Mutating a minibinder against a Xenorhabdus bovienii AMP-binding enzyme C-terminal domain-containing protein

The target is an AMP-binding enzyme C-terminal domain-containing protein from Xenorhabdus bovienii, possibly just one domain of it.

Target sequence: MYHHYEFLFSLELENILSNYPGILAAAVVAKPDLHWGEVPHAFIELEENSSVTEIELDNYMLSIIARYKRPKGYTFLILPRNTNGKIIKEQLRNIIMNSK

Starting binder: MSEREFYEEAKRRLRKQLERLQRIIPGTNVENMMRAVDPDGRGSGRELLISVLKARDYFEPEDFPDPEDRRLAEEIQEELLRLAEEIVREFFQ

Backbone model:
């Protein structure tokens, strides 16, 4: 019994976002939602000198994936990584759980 | 039809459309949405309308390349729109 929406959508969304010009890496986690239970939330690390915005990304995602799959929110930061370079999604989930 | 009877029928109609949607989006969280309609059991027309509008915002027929799925999505959107219009007339005039 594995993660439902996070697993199915996170790989597809992360692949799309990571290949967008100006994005260094992306991670998608589940965020609690009053109506749907959980929705995708994207954490984005930009390349140096990139000016990519949340509005730009949302418009792009709406143009290429199904509306129900799109991230409902975006946070821009330097993604946390372990010593092997793997993104630490648990720290990102902690950010979600500690936000208002 | 009384306001209470309309409210209960409207909830049944919303659930029906969410269950139809679940056939083409299997991850549709019908039970969470139905709890959000009436979180305190007070039967609010406002919360009902918000939930119907959230259901319409969730998807669009163009999400579905298969023509049969797309037609079902169109039907669901039409039913949800009619439902929203009826809720407005009943509770908000």
């Amino acid at each position: 019994m594995y993660h439902h929406y996070e697993f199915l959508f996170s790989l597809e969304l992360e692949n799309i976002l990571s290949n967008y010009p100006g994005i260094l890496a992306a991670a998608v986690v589940a965020k609690p939602d009053l109506h749907w239970g959980e929705v995708p939330h994207a954490f984005i690390e930009l390349e140096e000198n990139s000016s990519v915005t949340e509005i730009e990304l949302d418009n792009y995602m709406l143009s290429i994936i199904a509306r129900y799959k799109r991230p409902k929110g975006y946070t821009f930061l330097i993604l946390p990584r372990n010593t092997n370079g793997k993104i630490i999604k648990e720290q990102l989930r902690n950010i979600i759980m500690n936000s208002k | 039809m009384s306001e209470r009877e309309f409210y209960e029928e409207a909830k049944r109609r919303l659930r029906k459309q969410l269950e139809r949607l679940q056939r083409i989006i299997p991850g549709t969280n019908v039970e969470n949405m139905m709890r959000a309609v009436d979180p305190d059991g007070r039967g609010s027309g406002r919360e009902l309308l918000i939930s119907v509008l959230k259901a319409r915002d969730y998807f669009e027929p163009e999400d579905f390349p298969d023509p049969e799925d797309r037609r079902l999505a169109e039907e669901i959107q039409e039913e949800l729109l009619r439902l929203a219009e009826e809720i407005v007339r009943e509770f908000f005039q």

All structures and binding effects here are model predictions, and none should be taken as an experimental result.

The first trial put I25->L/N32->E/Y58->F into the binder. I25 lay against target Y68, N32 touched target W36 and hydrogen-bonded to the backbone of target L34 and H35, and Y58 contacted both W36 and Y68. Under these mutations, predicted binding was far worse. The model could not place the variant reliably, so there were no new contacts to inspect. One suspect is glutamate, which cannot donate hydrogen bonds as an amide can.

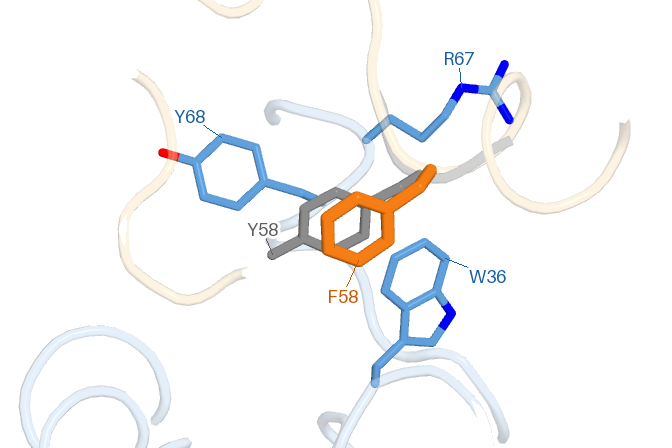
Y58->F beside target W36, R67 and Y68, with the old side chain gray, the new one orange and target residues blue. These views use one predicted model apiece and draw its polar contacts as dashes; the text goes by what most predictions agree on, which may be fewer bonds.

Trial 2 went back to the start for N32->Q/S51->A/D63->E. Binder N32 bonded to the target's L34 and H35, S51 grazed H35, and D63 sat against target A66, R67 and Y68, hydrogen-bonding to the R67 backbone. This variant was expected to show much weaker binding than the starting design. No dependable complex emerged. Glutamate keeps aspartate's charge, but its extra length may have spoiled the backbone bond.

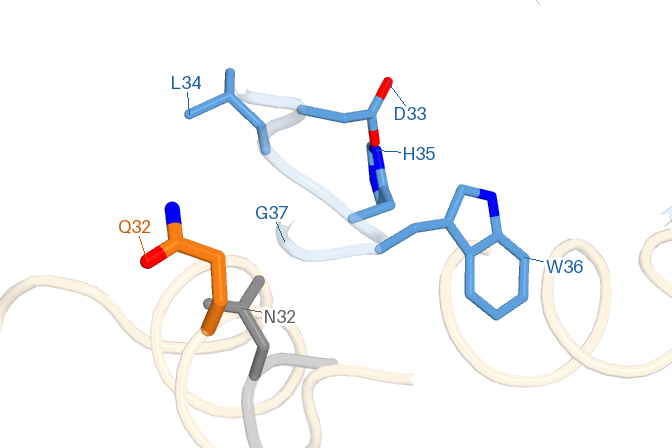
N32->Q next to target residues D33 through G37.

Trial 3 was N29->Q/I50->F/D63->N. The binder's N29 touched target W36 and bonded to its backbone, I50 only brushed target H35, and D63 lay along target A66 to Y68. So here's the deal with this variant: it was predicted to bind far worse, with no trustworthy placement. Altering two backbone-binding residues while adding a bulky ring may have been too much.

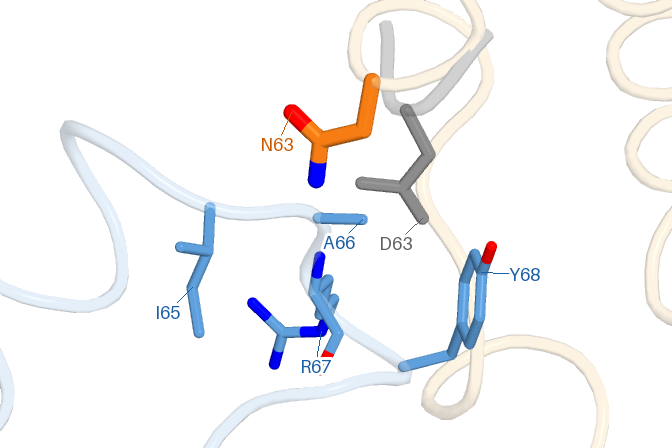
D63->N near target A66, R67 and Y68, with the variant overlaid on the earlier design's pose.

Trial 4 made L18->K/G27->R/M33->Q. On the binder, L18 and M33 both pressed against target W36, M33 also met target H35, and loop residue G27 skimmed target Y5. With these mutations, computed binding fell sharply, and the binding mode was unresolved. Charged and polar groups are probably poor replacements for the greasy surface around a tryptophan.

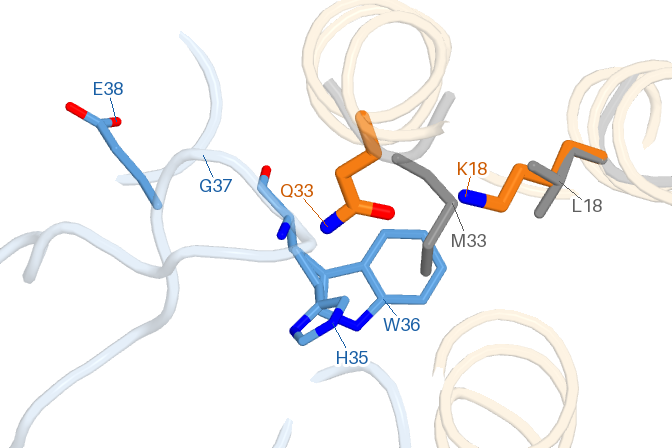
M33->Q and L18->K around target H35 and W36, superimposed on the earlier design's pose.

Trial 5 combined L18->A/Y58->R/F64->L. Binder L18 contacted target W36, F64 contacted target Y68, and Y58 touched both. Binding was expected to be much weaker than for the start, which remained the best design so far. The model found no convincing arrangement. Two side chains shrank and a ring became a charged chain, plausibly stripping nonpolar cover from both target aromatics.

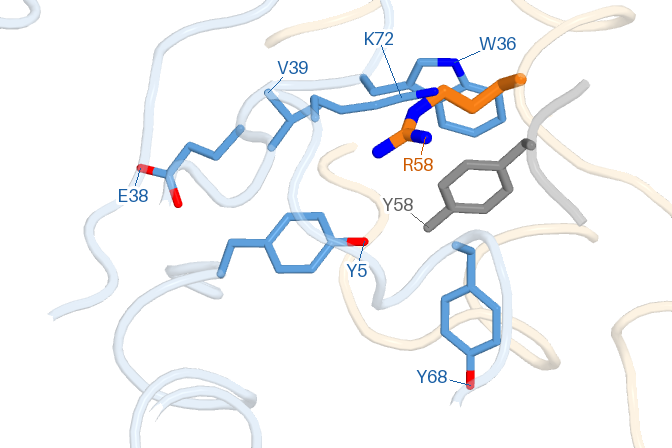
Y58->R among target W36, E38, Y68 and K72.

Trial 6 was M33->F/E47->I/Y58->F. Binder M33 rested on target H35 and W36, Y58 rested on target W36 and Y68, and E47 had no lasting target contact. This one was predicted to bind better, and it became the best design so far.

Both phenylalanines kept their predecessors' contacts, including main-chain hydrogen bonds from 33 to H35 and from 58 to Y68, while I47 stayed clear of the target. Binder S51 gained a hydrogen bond to H35, though N29 lost its bond to W36 and N32 stopped touching that residue. Rigid nonpolar rings may suit this aromatic patch, but no single mutation can take the credit. Y58->F was evidently tolerable here, which shifts suspicion in trial 1 toward its companions.

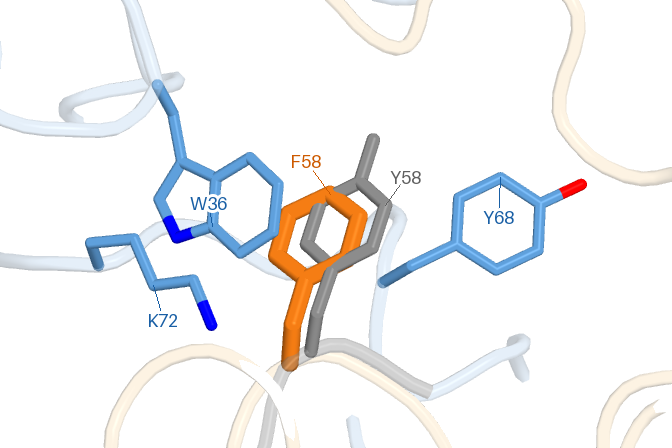
Y58->F with target W36, Y68 and K72.

Building on that design, trial 7 introduced N32->L/S51->Y/K54->Q. Binder N32 still bonded to the backbone of target L34 and H35, S51 bonded to H35, and K54 lay against it. Under this set, modelled binding was far worse, and no reliable pose came out. Leucine's side chain cannot hydrogen-bond, and tyrosine is much larger than serine, so the fit around H35 may have broken down.

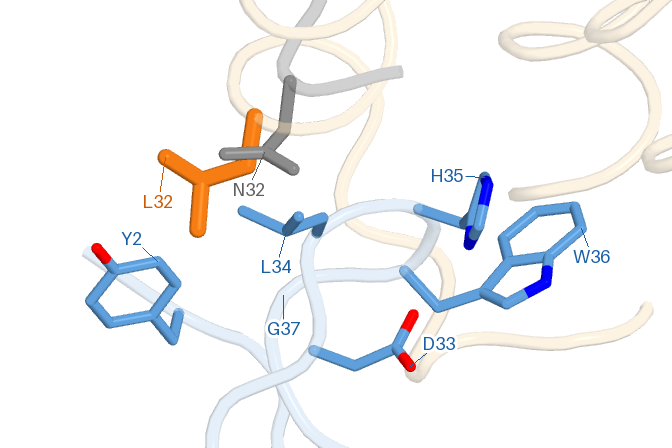
N32->L by target L34, H35 and W36.

Trial 8 applied N32->Q/A55->F/E90->R to the trial 6 design. Binder N32 held the backbone of target L34 and H35, A55 scarcely reached target W36, and E90 made no consistent contact. The variant was predicted to bind more strongly than the best design so far, and it took over that place.

Q32 kept the L34 bond, gave up the H35 bond and settled against target G37. F55 now packed against W36, as did binder L21, while R90 stayed off the target. Fuller burial of the tryptophan is a likely explanation, although F55 was never tested alone. N32->Q had also appeared in trial 2, so that loss probably came from the other mutations or the different background.

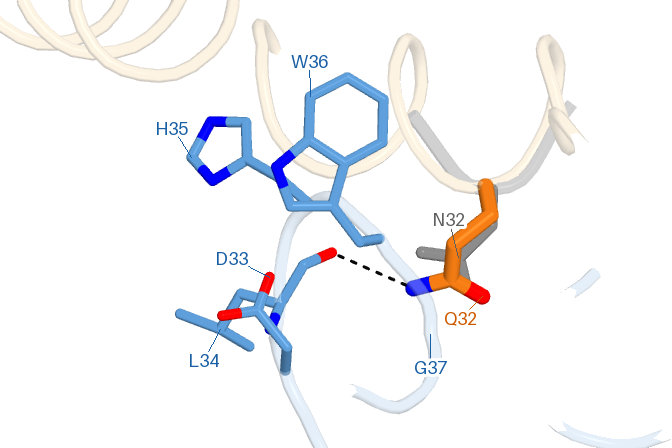
N32->Q alongside target L34, H35, W36 and G37.

Trial 9, now on the trial 8 design, was L53->E/A84->R/I87->V. None of these binder residues, in the third and fourth helices, regularly touched the target. Predicted binding came out about the same, so the mutations were not kept. The replacements made no regular contacts either, which probably explains why even two new charges mattered so little.

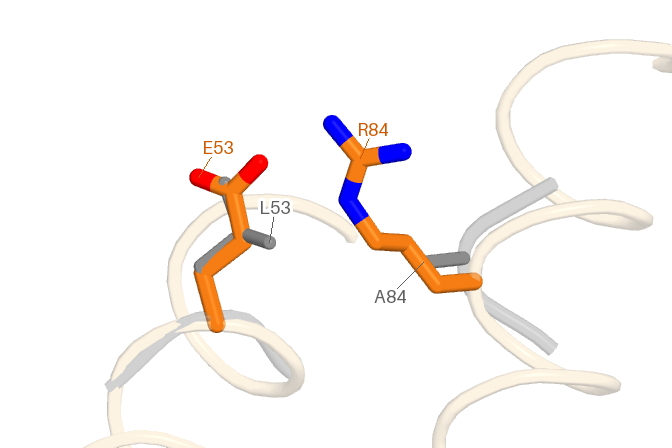
L53->E and A84->R, with no target residue near enough to show.

Trial 10 tested L21->Y/N29->M/F55->M. Binder L21 and F55 both leaned on target W36, whereas N29 no longer had a stable contact. Under these changes, computed binding was much worse, with the binder's position left uncertain. Tyrosine might crowd the space around W36, and flexible methionine might support it less well than a flat ring.

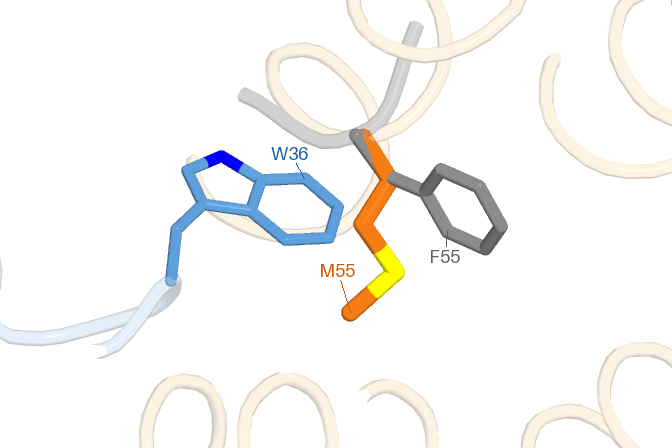
F55->M beside target W36, with the variant placed on the earlier design's pose.

Trial 11 was A36->G/S51->P/F55->H. The binder's A36 nestled against target L34 and H35, S51 hydrogen-bonded to H35, and F55 touched target W36. Binding was expected to be far weaker than for the best design so far, and no credible complex was found. Glycine and proline both tend to destabilize helices, so the binder's own structure may have suffered. Histidine also made the W36 contact surface more polar.

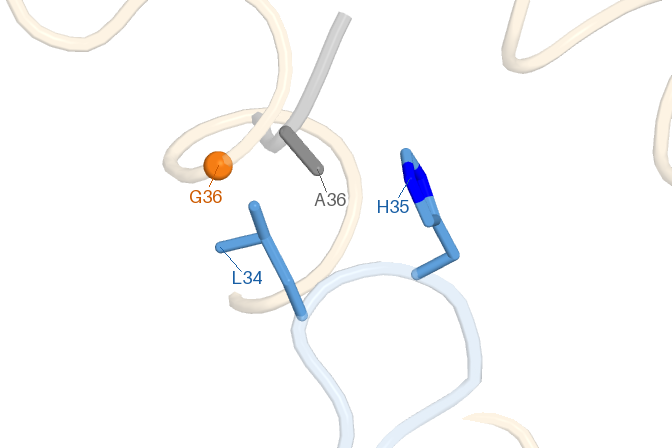
A36->G facing target L34 and H35.

Trial 12 made S51->T/D57->L/F58->Y. Binder S51 bonded to target H35, D57 formed a salt bridge and hydrogen bond with target R67, and F58 by now touched target K72 as well as W36 and Y68. Here's the deal this time: predicted binding was far worse.

T51 only grazed H35, and L57 barely reached R67. Y58 kept its W36 and Y68 interactions but not K72. Binder Q32 also lost its hold on target L34 and G37, and F33 lost its main-chain bond to H35. The missing salt bridge and hydrogen bonds are the likeliest cause, since tyrosine at 58 had been compatible with the starting interface.

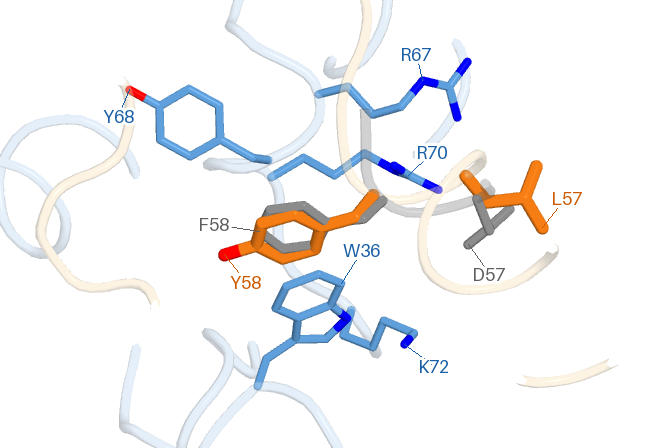
F58->Y and D57->L near target W36, R67, Y68 and K72.

Trial 13 was A36->V/F58->L/D63->L. Binder A36 sat against target L34 and H35, F58 spanned target W36, Y68 and K72, and D63 bonded to the target's R67 backbone. With these mutations, modelled binding dropped steeply and no pose could be trusted. Leucine offers neither a broad ring at 58 nor a hydrogen-bonding side chain at 63, and either loss could matter.

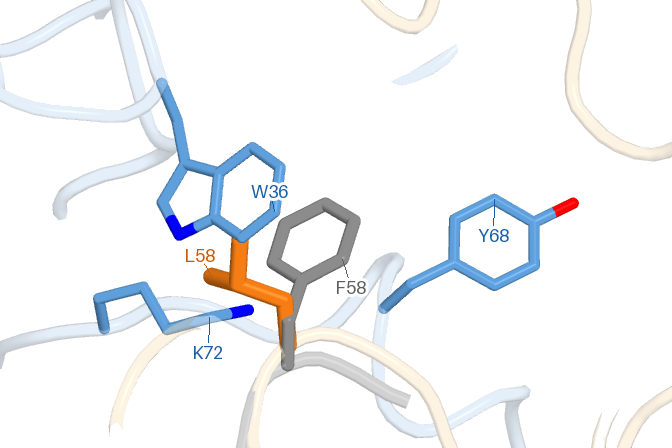
F58->L among target W36, Y68 and K72, overlaid on the earlier design's pose.

Trial 14 combined F33->L/A36->V/D63->W. The binder's F33 covered target H35 and W36, A36 met target L34 and H35, and D63 ran along target A66 to Y68. The variant was expected to show much weaker binding than the best design so far. The model could not settle on a complex. Branched valine may not fit where alanine did, and tryptophan is a very bulky stand-in for aspartate.

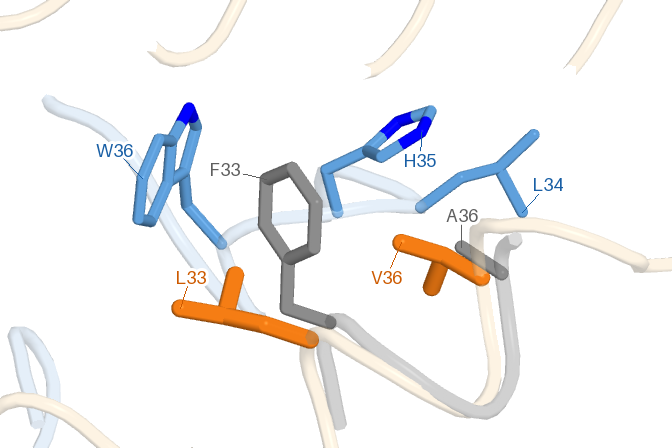
A36->V and F33->L by target L34, H35 and W36, superimposed on the earlier design's pose.

Trial 15 was G27->Y/F58->M/D63->W. Binder G27 had no persistent contact at this stage, F58 touched target W36, Y68 and K72, and D63 bonded to target R67. This variant was predicted to bind far worse, again without a clear placement. Every replacement of D63 had accompanied a large loss, suggesting that its short, acidic side chain matters, though it was never changed alone.

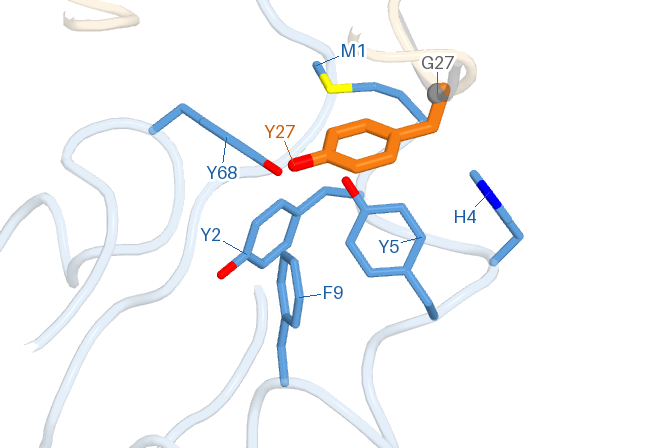
G27->Y near target Y2, Y5 and Y68, with the variant laid over the earlier design's pose.

Trial 16 made F55->Y/F58->L/F64->V. Binder F55 contacted target W36, F64 contacted target Y68, and F58 bridged the two. Under these mutations, expected binding was much worse, and the model gave no dependable arrangement. Removing two rings probably left Y68 poorly covered, and the new hydroxyl at 55 may not have suited its nonpolar surroundings.

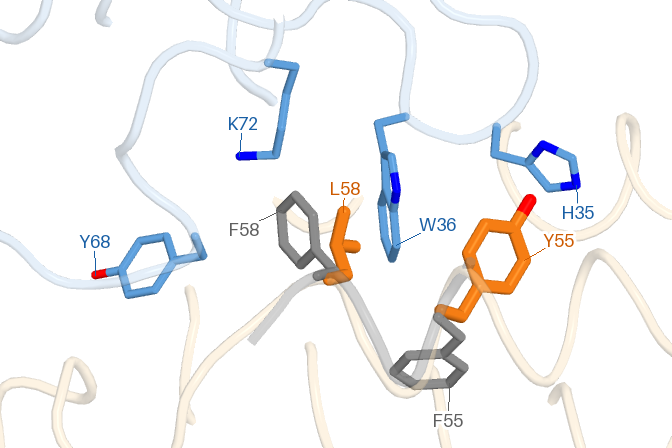
F58->L and F55->Y around target H35, W36, Y68 and K72, shown on the earlier design's pose.

The overall best was the trial 8 design, carrying N32->Q/M33->F/E47->I/A55->F/Y58->F/E90->R. It had a confidently modelled interface and was predicted to bind better than the start.

Final binder: MSEREFYEEAKRRLRKQLERLQRIIPGTNVEQFMRAVDPDGRGSGRILLISVLKFRDFFEPEDFPDPEDRRLAEEIQEELLRLAEEIVRRFFQ

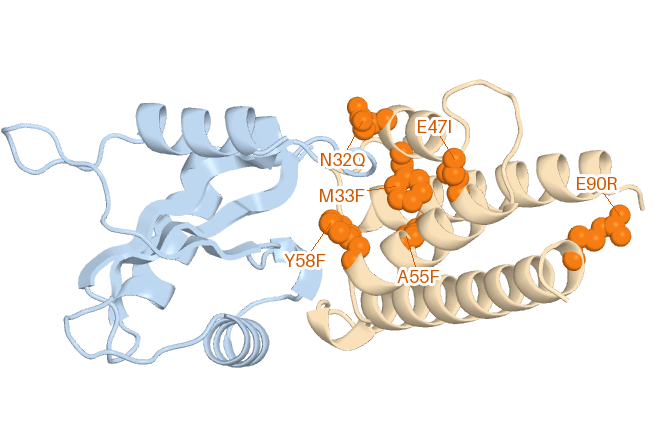
The whole final complex, with the target pale blue, the binder pale orange and side chains that differ from the start as orange spheres.

For this target, the predictions favor nonpolar packing around two aromatic residues, the loop's W36 and the helical Y68. Binder L18, L21, F33 and F55 surrounded W36, I25 and F64 met Y68, and an aromatic ring at 58 linked the two. They also favor polar anchors nearby: an amide at 32 for the target's L34 backbone, serine at 51 for H35, and aspartates at 57 and 63 for R67. A small alanine at 36 and the lysine at 54 completed the packing against H35.

The predictions argue against charged or smaller side chains around those aromatics, helix breakers at the interface, and replacing the polar anchors with greasy or bulky residues. Positions away from the target, such as 53, 84 and 87, looked more forgiving. Since mutations always came in groups, these preferences are firmer as a pattern than at any single position.